Scientist: The target is a bacterial DUF3892 domain-containing protein: MTEIEITGIRKDNGNHENPFEAISHYRWVQHGTDNGGISPRLKVVGWLDDGVKAYVERVRPRAYCYVNTSRNGTRFLQTEADATEQNNLLKLPEV

The starting design is a 66-residue minibinder: SYRGYSLEELRRISPVAYAQKKRRQARRARVARGELSPNPLDWEFTPEEMRDMERIEAEFRRRRAA

Backbone model:
């Protein structure tokens, strides 16, 4: 099973109704490896669609992500509803 | 999002989304034949595929706004 940790976000300069829509890229590291990067939102979403597991672990325990869709049709990563707010993607460092 | 649509439905509704779903199915078939890494992180998306992902999202926004 392929897992990545989401470690940062890059925002665009647009005005967005939903703050998750502002995220243009995610910084990630493949769990257990040196492999990582900063990738466009839709590429990372596509990975989750294809079975990659993504998590945030600003604090323990890690919070896994799912793909959510805004009312505007934008697909984005979000940590599961029962995760601590400290593992919210919006709390990650901007890169 | 067109996530829940069958290929037949997408063929009528969004030619771009249909093409993208066909590409994803073809990649899975290559993985099954041992021709492509099973790790999606190793898959290279062409600039055309990336543009098509963006086009699909924009198309869906237009439909929700209508």
């Amino acid at each position: 099973m392929t897992e990545i940790e989401i470690t940062g976000i890059r925002k665009d300069n647009g005005n967005h109704e939903n703050p998750f829509e502002a995220i243009s890229h995610y910084r990630w590291v493949q769990h257990g490896t040196d492999n990582g990067g900063i990738s466009p939102r839709l590429k990372v979403v596509g990975w989750l669609d294809d079975g990659v597991k993504a998590y945030v672990e600003r604090v323990r325990p890690r919070a896994y992500c799912y793909v959510n869709t805004s009312r505007n049709g934008t697909r984005f990563l979000q940590t599961e509803a029962d995760a601590t707010e400290q593992n919210n993607l919006l709390k990650l460092p901007e890169v | 999002s067109y996530r829940g649509y069958s290929l037949e439905e997408l063929r009528r509704i969004s030619p771009v989304a249909y093409a993208q779903k066909k590409r994803r199915q073809a990649r899975r078939a290559r993985v099954a034949r041992g021709e492509l890494s099973p790790n999606p992180l190793d898959w290279e998306f062409t600039p055309e595929e990336m543009r098509d992902m963006e086009r699909i999202e924009a198309e869906f926004r237009r439909r929700r706004a209508a």

Where do they meet?

Colleague: A binder loop covers the target's Trp28, Trp47 and Asp50, while the binder's third helix runs past target Arg41, Leu42 and Gly73. These structures and all the binding effects, however believable, are computed rather than measured.

Scientist: Should F45Y+E54K be considered a gain-of-binding variant?

Colleague: Yes, it gains predicted binding and becomes the incumbent. The binder's Phe45 only rested against target Lys43. Tyr45 also reaches Gly46 and Trp47, hydrogen-bonding to their backbone and to Asp50. Binder Lys54 meets target Leu42 more fully than glutamate did, though binder Arg28 loses its salt bridge to Asp50. Either swap could be responsible.

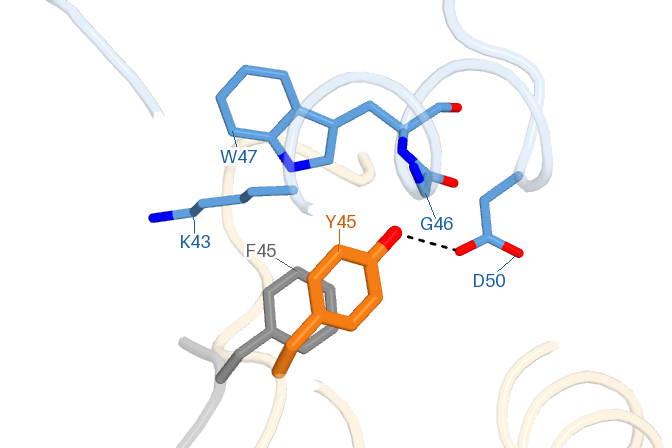
F45Y beside target Lys43, Gly46, Trp47 and Asp50, with the old side chain gray, the new orange and the target blue. Each close-up shows one of several predicted models, with close polar atoms joined by dashes; the discussion ignores those that don't recur across predictions.

Scientist: What happens to binding in the Y45F+R55A variant?

Colleague: It is predicted to go down. The binder's Phe45 keeps the packing but, lacking a hydroxyl, forfeits the hydrogen bonds. Its position 55 has no lasting target contact either way, so I suspect the hydroxyl, though it isn't isolated.

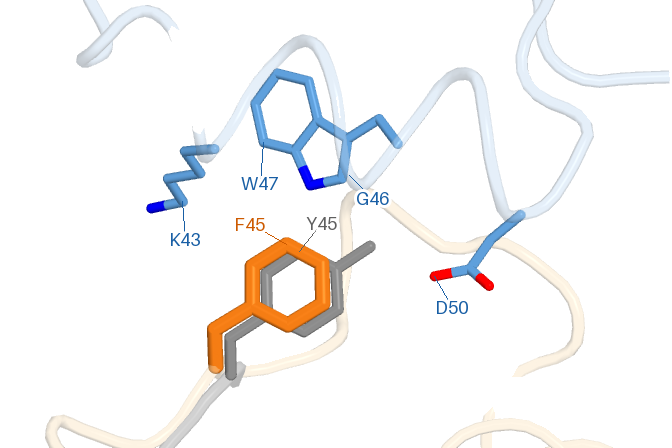
Y45F near target Lys43, Gly46, Trp47 and Asp50.

Scientist: Would F60I be considered an affinity-maturing change?

Colleague: Yes, it matures predicted affinity and is carried forward. Both side chains lie against target Gly73, but now binder Glu57 reaches it too, binder Arg61 touches target Asn72, and binder Arg64 hydrogen-bonds to target Ser70's backbone. The smaller isoleucine may let the third helix settle closer.

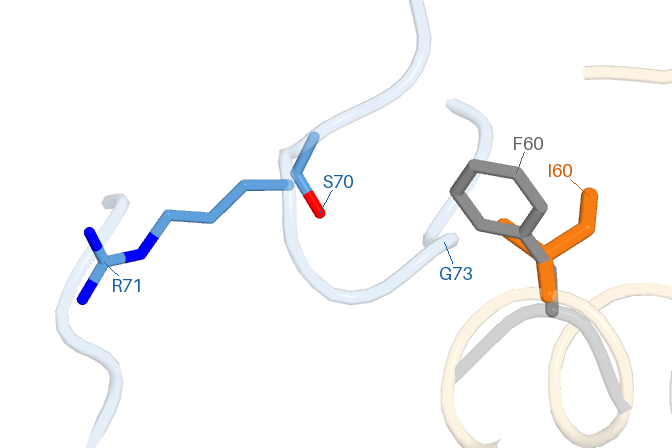
F60I with target Ser70, Arg71 and Gly73.

Scientist: Following L41F, how does the binder compare with the incumbent?

Colleague: It is expected to bind far worse. Phenylalanine touches the same target residues as the binder's Leu41: Thr2, Ile4, Trp28, Gln30 and Trp47. Next door, binder Pro40 loses contact with target Asp50, so the ring may be too bulky for this largely hydrophobic patch.

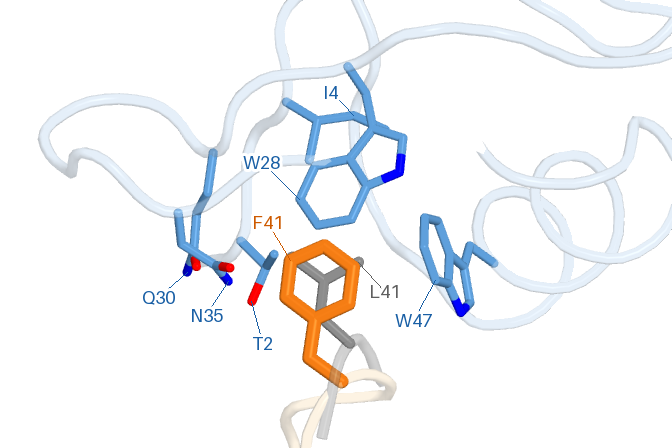
L41F among target Thr2, Ile4, Trp28, Gln30 and Trp47.

Scientist: Is R24F+L41K an upgrade?

Colleague: No, it's a large predicted downgrade, with no reliable placement on the target. The binder's Arg24, in its second helix, had salt bridges to target Asp49 and Asp50 that phenylalanine cannot make. Lysine also brings a charge to the hydrophobic patch.

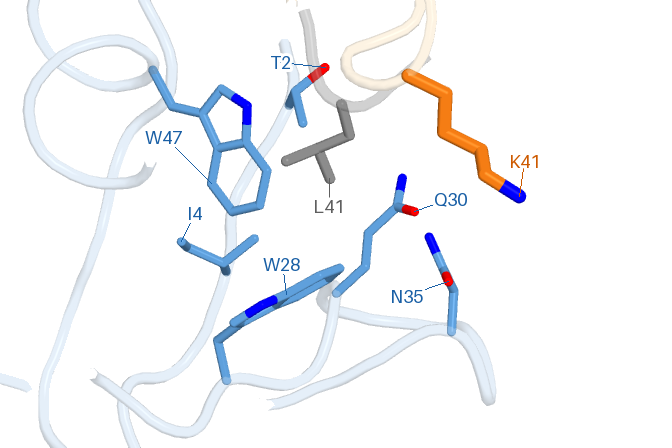
L41K laid onto the incumbent's pose, near target Ile4, Trp28 and Trp47.

Scientist: L41S+E57L: keep or toss?

Colleague: Toss; predicted binding worsens sharply, and the docking is uncertain. Serine is small and polar for the binder's Leu41 spot. Leucine at 57 cannot reproduce glutamate's salt bridge to target Arg41 or its hydrogen bond to target Arg75's backbone.

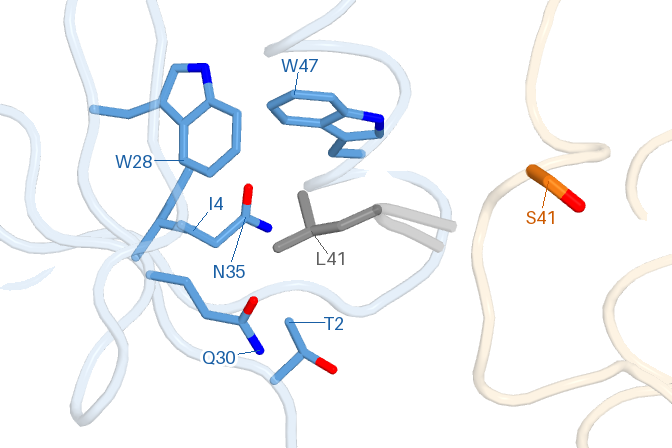
L41S laid onto the incumbent's pose, near target Ile4, Trp28 and Trp47.

Scientist: Does Y45F+M50E gain binding?

Colleague: No, it loses a great deal of predicted binding. Binder position 45 gives up its hydrogen bonds. Binder Met50 nestled against target Leu42 and Lys43, whereas glutamate just grazes Leu42. The binder's Arg24 salt bridges also go, and its new contacts with target Asp49 apparently don't compensate.

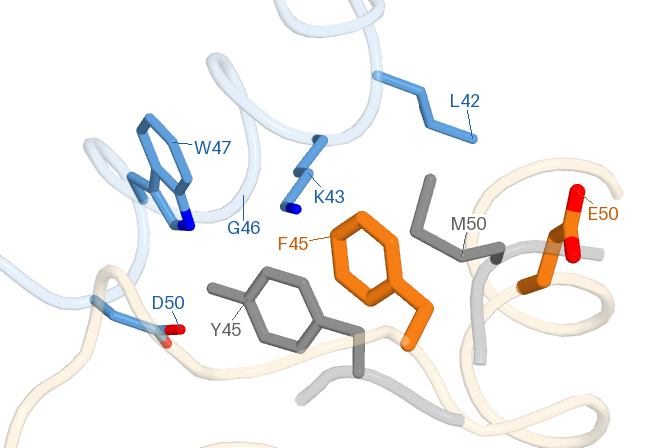
Y45F+M50E beside target Leu42, Lys43, Gly46, Trp47 and Asp50.

Scientist: What happens with W43F+Y45F?

Colleague: Predicted binding falls steeply, and no convincing complex emerges. The binder's Trp43 leaned on target Asp50 and its Tyr45 hydrogen-bonded there, so shrinking one ring and stripping the other's hydroxyl may undermine the loop's hold.

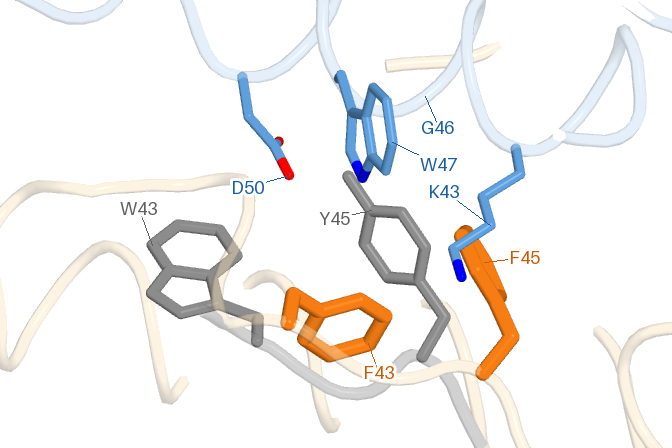
W43F+Y45F near target Lys43, Gly46, Trp47 and Asp50.

Scientist: Would L41A+E57Q mature affinity?

Colleague: No, it badly erodes predicted affinity, leaving the binder's position unclear. Alanine would leave the target's tryptophans largely uncovered. Glutamine has glutamate's length but no charge to pair with target Arg41. Their effects can't be separated.

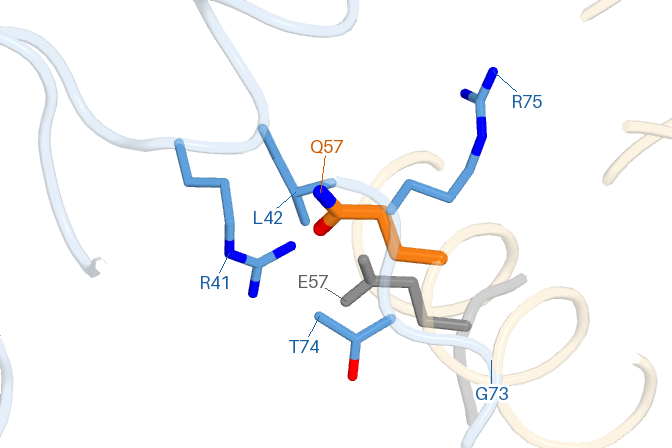
E57Q laid onto the incumbent's pose, near target Arg41, Leu42 and Arg75.

Scientist: How does N39L+E57T compare with the incumbent?

Colleague: It is modelled to bind much worse, without a dependable arrangement. The binder's loop residue Asn39 hydrogen-bonded to target Thr2, which leucine's side chain cannot do. Threonine is short and neutral where glutamate reached target Arg41.

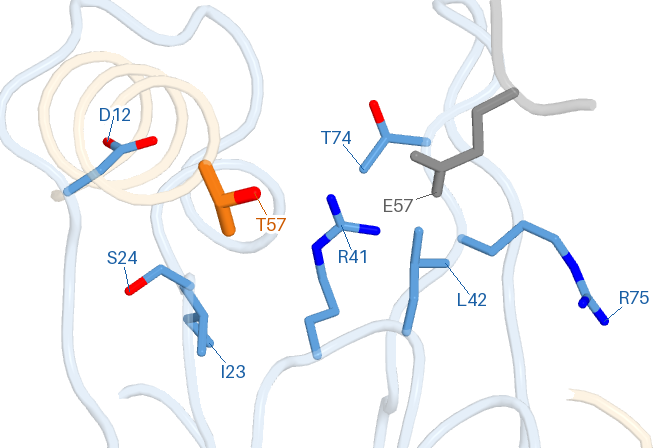
E57T laid onto the incumbent's pose, near target Arg41, Leu42 and Arg75.

Scientist: Is L41V+E57M an upgrade?

Colleague: No, it's a major predicted downgrade, again with uncertain docking. Valine stays hydrophobic but has less reach toward target Trp28 and Trp47. Methionine might preserve packing on target Leu42, but not the salt bridge to Arg41.

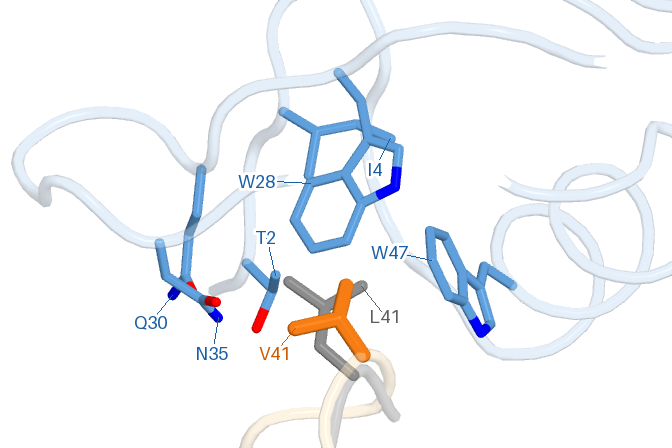
L41V with target Ile4, Trp28, Gln30 and Trp47.

Scientist: Y45F+I60L: keep or toss?

Colleague: Toss; expected binding is much weaker. The binder loses its Tyr45 hydrogen bonds and Arg24 salt bridges. Its Leu60 only brushes target Thr69, Gly73 and Arg75, where isoleucine sat against Gly73. The drop exceeds that of Y45F+R55A, suggesting that shape at 60 matters too.

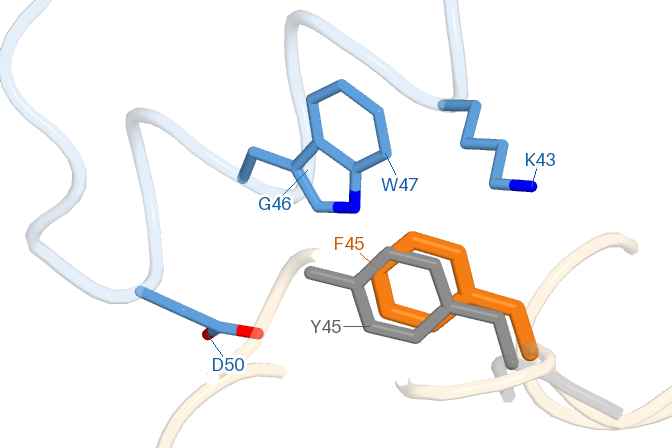
Y45F beside target Lys43, Gly46, Trp47 and Asp50.

Scientist: Is R24N+E57D a gain-of-binding variant?

Colleague: No, the predicted loss is large, and no trustworthy placement remains. Asparagine lacks the charge that paired with target Asp49 and Asp50. Aspartate keeps glutamate's charge but may fall short of target Arg41.

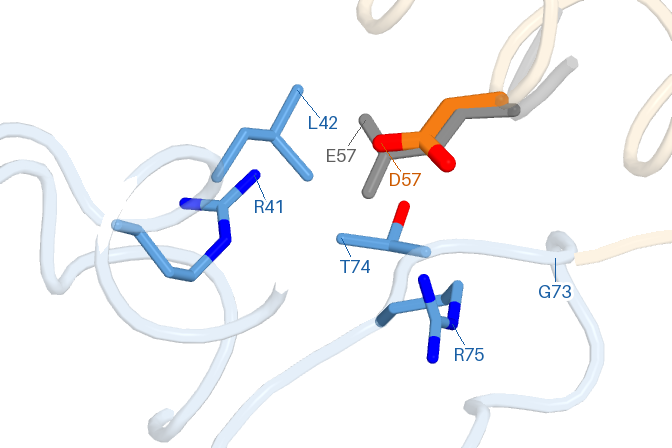
E57D near target Arg41, Leu42, Gly73, Thr74 and Arg75.

Scientist: What happens to binding in N39L+P40K?

Colleague: It is predicted to drop a long way, with the complex poorly defined. Leucine removes the side chain that hydrogen-bonded to target Thr2. The binder's Pro40 rested on target Asp50 and Val52, and replacing its rigid ring may loosen the loop.

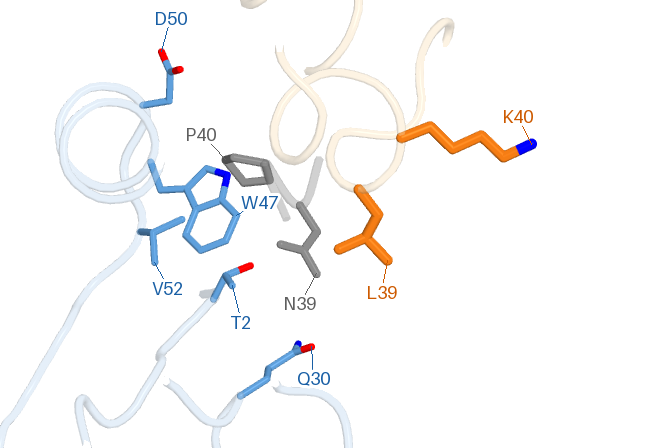
N39L+P40K laid onto the incumbent's pose, near target Thr2, Asp50 and Val52.

Scientist: Would R24I+P40L be affinity-maturing?

Colleague: No, it erodes predicted affinity, and the binder shifts. Its Ile24 touches target Asp50 without salt bridges. Its Leu40 sits on target Trp28 and Trp47, with a backbone hydrogen bond to Gln30. Binder Tyr2 picks up Asp49 and Asp50, but binder Asn39 and Leu41 leave target Thr2, apparently a poor trade overall.

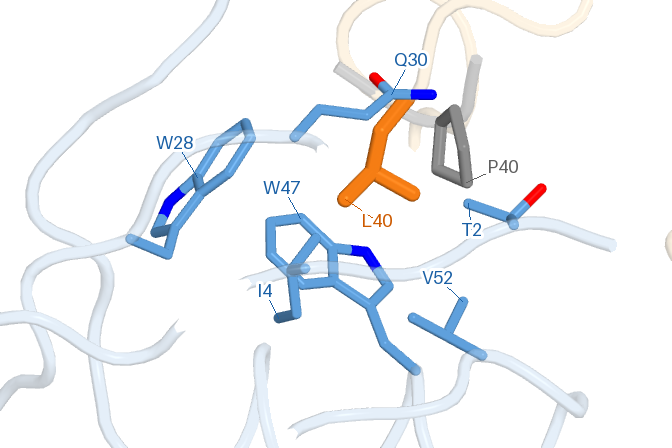
P40L near target Trp28, Gln30 and Trp47, with the old binder laid onto the new pose.

Scientist: Following M50A, how does the binder compare?

Colleague: Its computed binding is far worse. Alanine loses methionine's packing against target Leu42 and Lys43. Binder Tyr45 also loses its contact with target Gly46 and its hydrogen bond to Trp47's backbone, so Met50 may both cover the target helix and brace the loop.

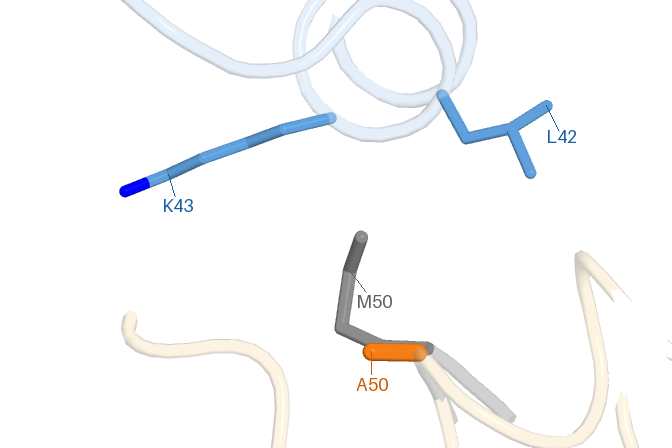
M50A beside target Leu42 and Lys43.

Scientist: Is R3V+R55E an upgrade?

Colleague: Yes, it's a predicted upgrade and the new incumbent. Neither binder position touches the target consistently, before or after, so contacts don't explain it. Less positive charge might suit the target's arginine-rich surface, but that is conjecture.

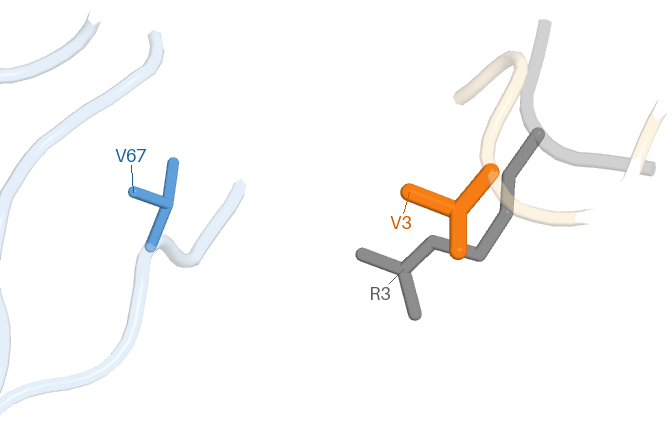
R3V with target Val67.

Scientist: Y45R: keep or toss?

Colleague: Either; predicted binding is about the same, so the binder retains Tyr45. Arginine exchanges tyrosine's packing and hydrogen bonds for a salt bridge to target Asp50. A polar link to that aspartate may matter more than the ring.

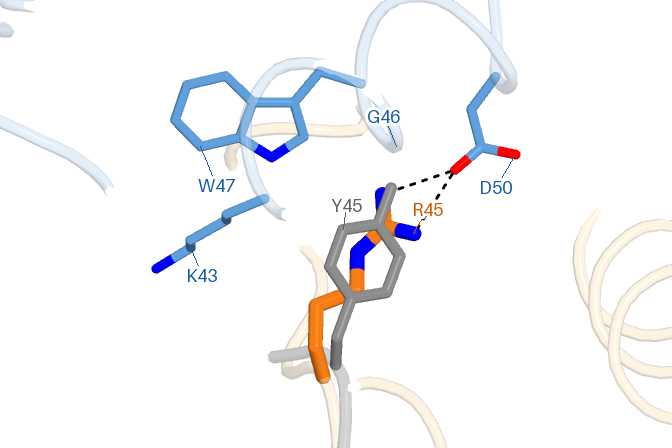
Y45R near target Lys43, Gly46, Trp47 and Asp50.

Scientist: Which design comes out best overall?

Colleague: The one carrying R3V+F45Y+E54K+R55E+F60I. Its interface is confidently modelled, and its predicted binding is far better than the start's.

Its sequence is: SYVGYSLEELRRISPVAYAQKKRRQARRARVARGELSPNPLDWEYTPEEMRDMKEIEAEIRRRRAA

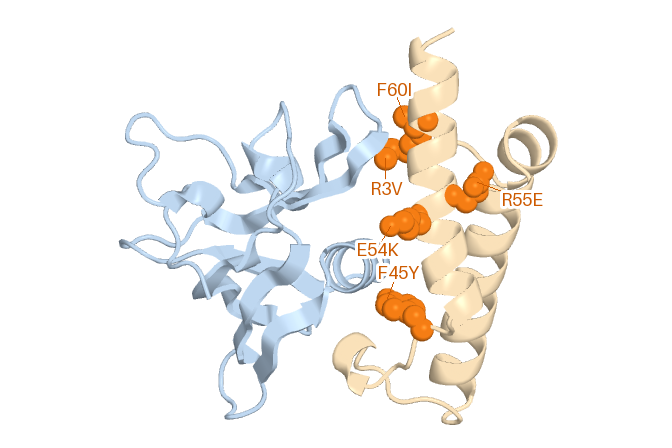
The final complex, with the target pale blue, the binder pale orange and side chains that differ from the start as orange spheres.

Scientist: So what does this target want from a binder?

Colleague: The predictions favor leucine at binder position 41, against target Ile4, Trp28 and Trp47, and methionine at 50, against target Leu42 and Lys43. At 45 they favor tyrosine or arginine, able to bond with target Asp50, and at 60 isoleucine over phenylalanine, facing target Gly73.

They also favor keeping the binder's Glu57 paired with target Arg41, its Arg24 with target Asp49 and Asp50, and its loop residues Asn39, Pro40 and Trp43. That evidence is less direct, since those residues only change alongside others. Avoid a bulky ring at 41 or trimming Met50 to alanine, and be wary of smaller or charged residues at 41 and of swaps that remove the salt bridges.